User: What surface of this alphaproteobacterial gamma-glutamylcyclotransferase does the binder cover?

Target: MKTIYIAYGSNLNHEQMAKRCPKASYIGSTILKGWRLIFKSVATIEKDIRKEVPVGVFEISDQCEKALDVYEDYPQLYDKHKLDINLNGKLVTAMTYVMVANYGIAPPSRKYFDVISDGYKNCSLDLDFLFEAKEHSIKADSGEGYESARWNN

Starting binder, a 68-residue minibinder: QSEEEIEEEIEEKLEELVELARRLGPRARRAVRIIRDLINEDEEPEVILDLAEAFADMFEDDPGDDPG

Computed backbone of the complex, before any changes:
Amino acid sequence: MKTIYIAYGSNLNHEQMAKRCPKASYIGSTILKGWRLIFKSVATIEKDIRKEVPVGVFEISDQCEKALDVYEDYPQLYDKHKLDINLNGKLVTAMTYVMVANYGIAPPSRKYFDVISDGYKNCSLDLDFLFEAKEHSIKADSGEGYESARWNN
Amino acid sequence: QSEEEIEEEIEEKLEELVELARRLGPRARRAVRIIRDLINEDEEPEVILDLAEAFADMFEDDPGDDPG
Repeated sequence: MKTIYIAYGSNLNHEQMAKRCPKASYIGSTILKGWRLIFKSVATIEKDIRKEVPVGVFEISDQCEKALDVYEDYPQLYDKHKLDINLNGKLVTAMTYVMVANYGIAPPSRKYFDVISDGYKNCSLDLDFLFEAKEHSIKADSGEGYESARWNN
Repeated sequence: QSEEEIEEEIEEKLEELVELARRLGPRARRAVRIIRDLINEDEEPEVILDLAEAFADMFEDDPGDDPG
């Protein structure tokens, strides 16, 4: 069975996504209207009627989704959200991860940001959206962003 | 590759994941439990192996691999 998956962060990076989900297929990009990209050290999206976020769209298998669930620490760190998107003129239902853990706005690490920046290039997305979110995270830094325990938590 | 050979690779990879997870934490142990559950549910051996390899790659401690 196949799922349409939306990436807005590090999984936009085709090299990283191929590592995490070897059988995933990149199928295009689109814009999520009414959402904005937020950094809480790691990326998430939040509803904002005045904003939009560019995304990469992938087709993933059931085993890929199970791998992503571990990677995203679902459901403690991120939960799943179903969204309708316009993909090449067709309305499709897609899944994405949205942070549910209670962290504050904070800037991403340089290495993590560079992974996402390369992902924007892989998907031909407008980097202005990414730099706007980074600038916002620096200006609105709460000091309480996500701090990775990696696999030690 | 025969199904028997793939099942042998799964057992070897699972042992690797278990050892890594003992040095890591509950999230890595969750990955091991998913693999064991798929084996117990008689999931296709190739699917199990692909997932176990993906988990082994995810156990690297690299800030670029942060979630999101």

Reply: Two binder helices cover the target's helical stretch from Q63 to Y71 and its loop residue W151. The binder's tail reaches among the target's S10, E72, Y78 and Y112. All structures and outcomes here are computed, so even plausible binding effects are unmeasured.

User: What happens to binding when the binder carries A28→G/F55→N?

Reply: It probably deteriorates, and no reliable pose emerges. A28 rests on the target's W151, and F55 on its A67 and V70. Both substitutions remove nonpolar surface and may loosen a helix, so either could be responsible.

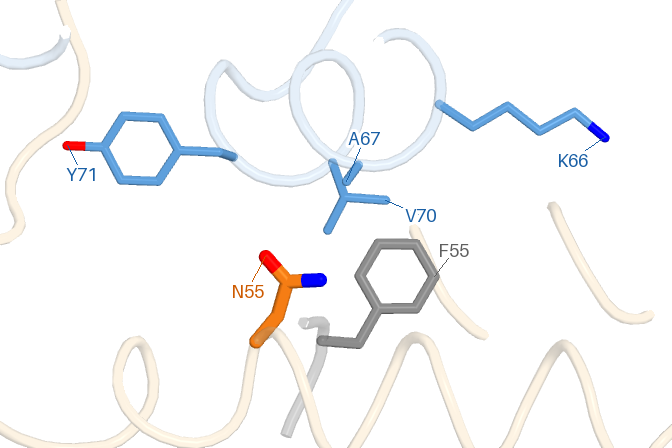
F55→N near target K66, A67, V70 and Y71, with the old side chain gray, the new orange and target residues blue. Throughout, dashed lines are the polar contacts of just the one model drawn; some don't hold up in repeat predictions, and the text doesn't count them.

User: Predict the outcome of G64→A on complex formation.

Reply: It is predicted to be essentially unaffected. Either residue at this tail position only grazes the target, around Q16 and Y112. The starting design remains the incumbent, the best so far.

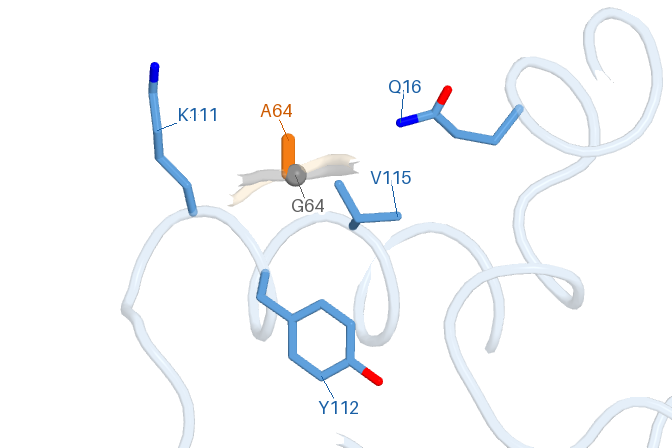
G64→A near target Q16, K111, Y112 and V115.

User: Does the L51→R variant bind more tightly than the incumbent?

Reply: No, less tightly by prediction, with its placement uncertain. From the third helix, L51 lies against the target's Q63, K66 and A67. A long, charged side chain probably replaces that nonpolar packing poorly.

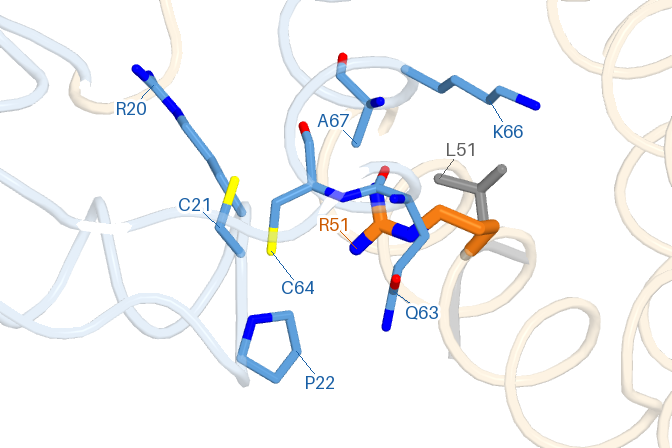
L51→R, laid onto the earlier pose, near target P22, Q63, K66 and A67.

User: Suppose L51→S were introduced. What would happen to binding?

Reply: It would probably weaken, again without a dependable pose. Small, polar serine cannot fill leucine's space. Together with arginine, it suggests that this position needs hydrophobic bulk.

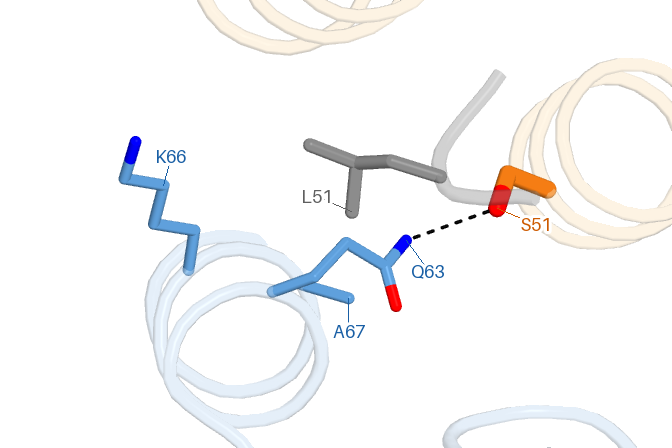
L51→S near target Q63, K66 and A67.

User: How does L24→R change affinity?

Reply: It probably leaves it unchanged. Leucine in this loop leans on the target's W151, whereas arginine merely brushes its R150. The leucine contact seems dispensable, but the incumbent stays.

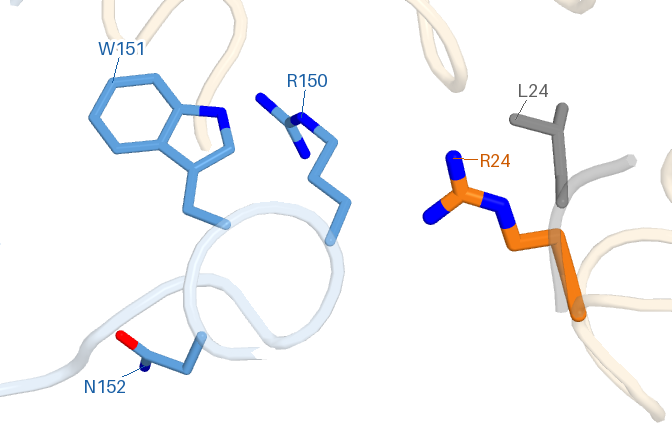
L24→R near target R150, W151 and N152.

User: Will D66→S let the binder engage the target more strongly?

Reply: No, about as strongly in the prediction. The tail loses a salt bridge to the target's R150 and a hydrogen bond to its S148, while serine still touches target Y112 and bonds through its backbone to target R20. The charge appears inessential.

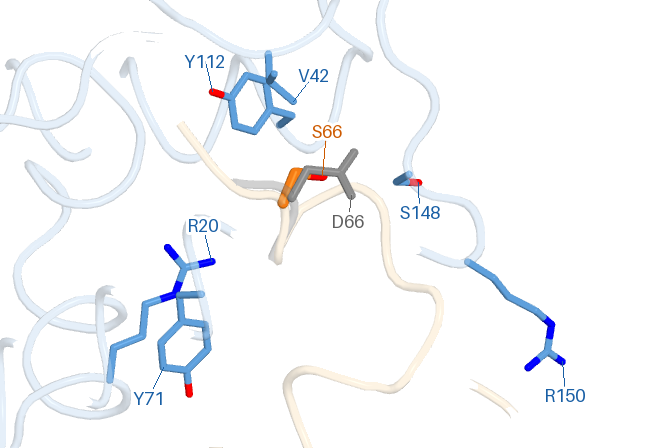
D66→S near target R20, Y112, S148 and R150.

User: What happens to binding with V47→L?

Reply: It probably improves greatly, making this the incumbent. In the third helix, valine reaches only the target's Q63, while leucine also reaches its P22. The binder's L51 gains P22 too, and its L38 and E43 meet Q63. The longer side chain plausibly completes a nonpolar cluster, outweighing some lost tail bonds.

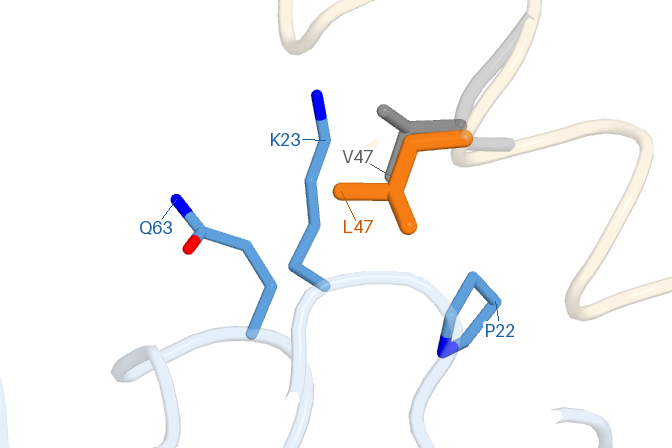
V47→L, with the old binder laid onto the new pose, near target P22, K23 and Q63.

User: What is the outcome of E43→M/F59→Y for complex formation?

Reply: It is predicted to be strongly disfavoured, with no trustworthy pose. Methionine cannot reproduce the hydrogen bond from loop residue E43 to the target's Q63, and tyrosine adds a hydroxyl where F59 meets the target's W151. Their effects cannot be separated.

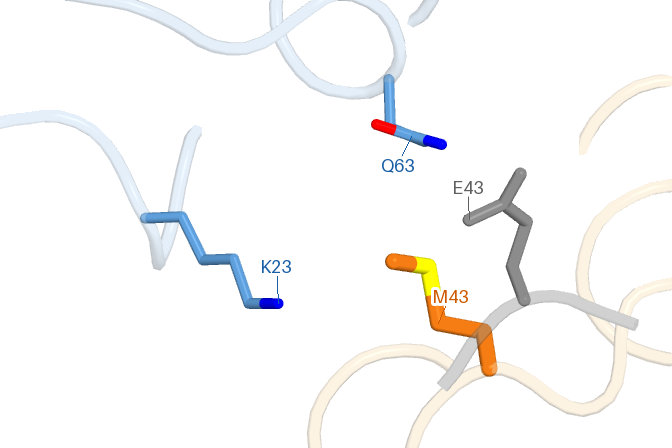
E43→M near target K23 and Q63.

User: Does the A28→P variant bind more tightly?

Reply: No, it is expected to bind less tightly. Alanine's contact with the target's W151 disappears, as does the backbone bond from binder G25 to that tryptophan. Proline probably distorts the start of the second helix.

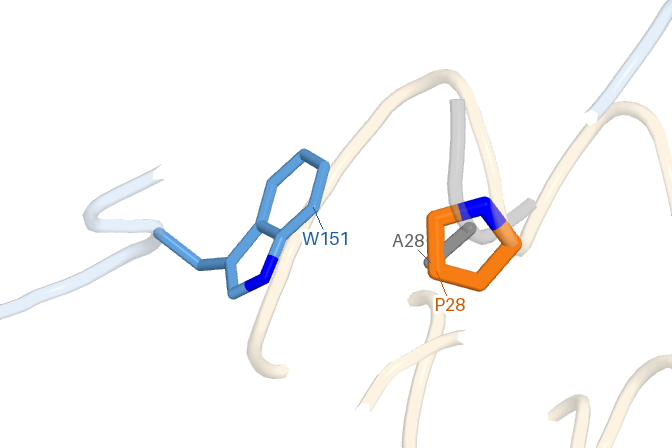
A28→P near target W151.

User: Suppose the binder had A54→D/P63→K. What would binding do?

Reply: It would probably weaken sharply, and the pose becomes unreliable. A54, in the third helix, skims the target's K19 and Y71, where aspartate may be cramped. The tail's P63 rests on the target's K111 and R150, which could repel lysine. Either might explain the loss.

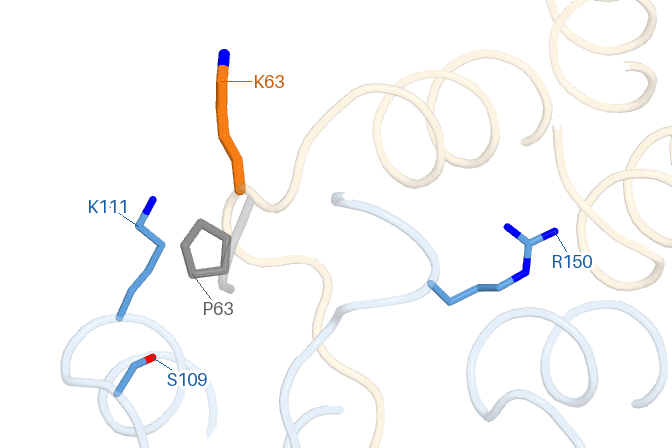
P63→K near target S109, K111 and R150.

User: How does R33→D affect affinity?

Reply: It probably lowers it. Neither residue at this second-helix position holds a target contact, yet binder G25 and R27 lose bonds to the target's R150–N153 loop. The effect seems indirect, and the contacts do not reveal its cause.

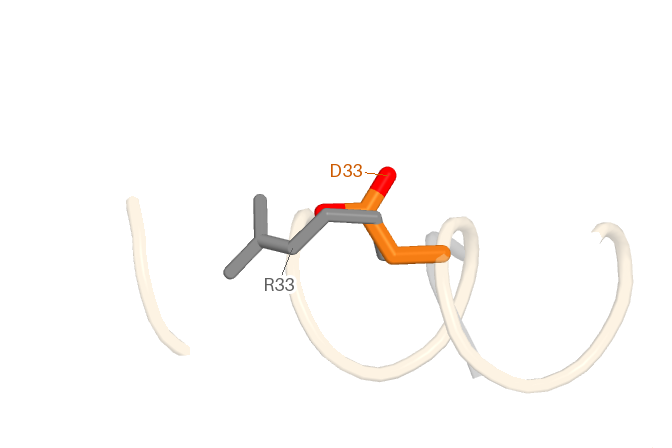
R33→D, with no target residue close enough to draw.

User: Will A54→V/P67→L give stronger engagement?

Reply: No, it is predicted to be much weaker. Valine reaches the target's P22, and leucine keeps most of proline's pocket contacts, including target L77 and Y146. However, binder R27 and A28 lose contacts with the target's W151 loop. Added bulk may shift the binder, though neither substitution is isolated here.

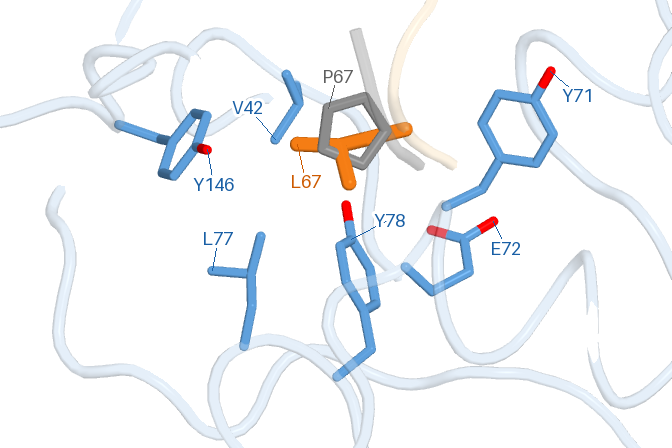
P67→L near target V42, E72, L77, Y78 and Y146.

User: What happens to binding if G64→A is made in the current incumbent?

Reply: It probably deteriorates. Alanine gains a backbone bond to the target's Q16, but binder E41 loses its salt bridge to target K66, and binder F55 leaves target Y71. A substitution that is neutral in one design can evidently be costly in another.

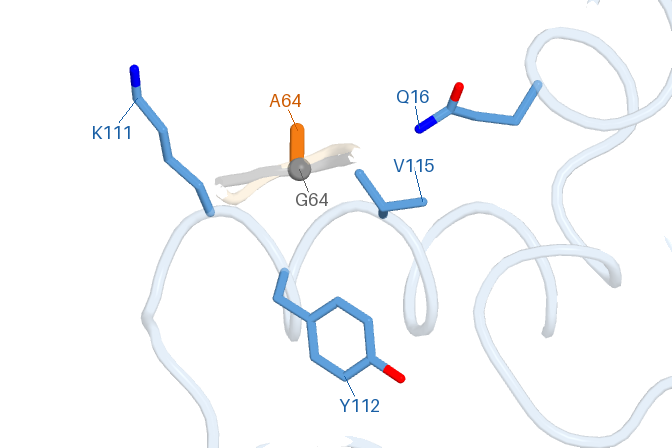
G64→A near target Q16, K111, Y112 and V115.

User: Predict how I34→V/E43→T affects complex formation.

Reply: It is predicted to be favoured, and both substitutions enter the incumbent. Valine keeps isoleucine's contact from the second helix to the target's K66, while threonine gives up the hydrogen bond to its Q63. Binder R30 gains a salt bridge to target D73. That may help, but neither substitution can take the credit alone.

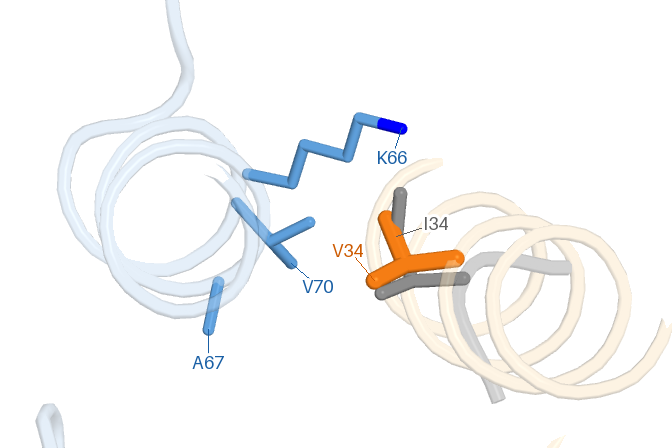
I34→V near target K66, A67 and V70.

User: Does G68→N bind more tightly than the incumbent?

Reply: No, less tightly according to the model. The terminal glycine bonds through its backbone to the target's S10, E72 and Y112. Asparagine keeps those partners and adds target Y8 and A43, so extra contacts are no guarantee. Burying its amide may cost more than it returns.

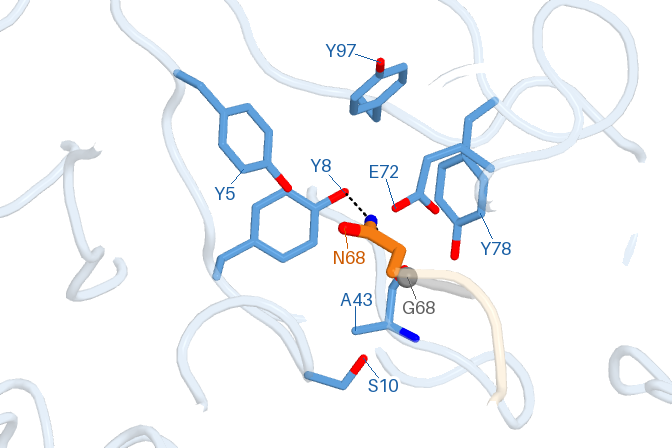
G68→N near target Y8, S10, A43, E72 and Y78.

User: Suppose M58→A were introduced. How would binding respond?

Reply: It would likely improve, so this becomes the incumbent. Methionine lies against the target's Y71, whereas alanine touches its W151 and forms a backbone bond to it. The smaller side chain may let the third helix settle against the tryptophan.

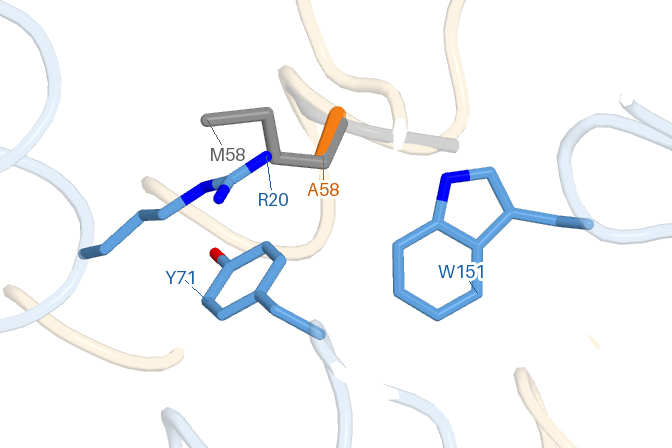
M58→A near target R20, Y71 and W151.

User: How does A54→V alone change affinity?

Reply: It probably lowers it greatly, leaving no credible pose. Alanine now sits against the target's K19. Branched valine may crowd that spot and suits a helix less well. This fits both earlier designs that enlarge position 54.

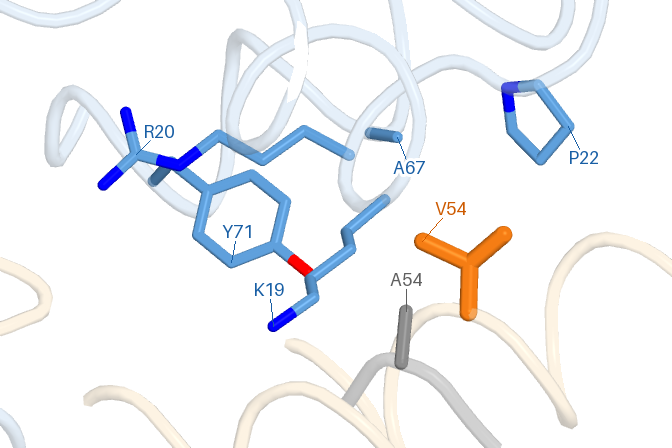
A54→V near target K19, R20, P22, A67 and Y71.

User: Will D66→N/P67→H let the binder engage more strongly?

Reply: Yes, more strongly by prediction, and both are kept. Asparagine trades a hydrogen bond with the target's S148 for backbone bonds to its S10 and R20. Histidine retains proline's packing on target L77 and Y78 and adds hydrogen bonds to target E72 and the backbones of Y71 and S10. A polar ring plausibly suits this mixed pocket, although the pair is only assessed together.

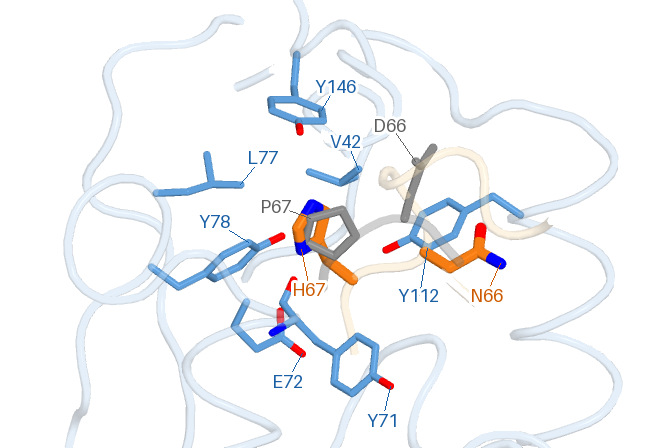
D66→N/P67→H near target V42, Y71, E72, L77, Y78, Y112 and Y146.

User: Which design is best overall, and what does this target want?

Reply: The best carries I34→V/E43→T/V47→L/M58→A/D66→N/P67→H. It is predicted to bind far better than the start, with a confidently modelled interface.

Final binder: QSEEEIEEEIEEKLEELVELARRLGPRARRAVRVIRDLINEDTEPELILDLAEAFADAFEDDPGDNHG

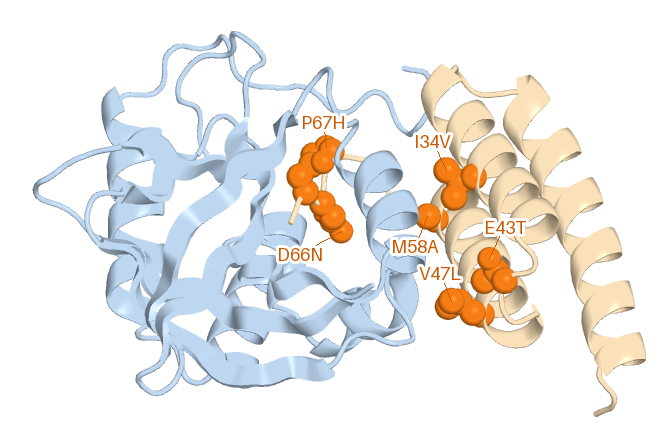
The final complex, with the target pale blue, the binder pale orange and side chains differing from the start as orange spheres.

The predictions favour leucines at binder positions 47 and 51 around the target's P22, with F55 covering its A67, V70 and Y71. They favour alanines at binder 28 and 58 beside the target's W151, which binder G25 and F59 also hold. In the tail, they favour N66 together with H67, whose ring both packs and hydrogen-bonds near the target's E72, followed by glycine.

They disfavour polar or charged residues at binder 51, larger side chains at 54, proline at 28, aspartate at 33, asparagine at 68 and, in the L47 background, alanine at 64.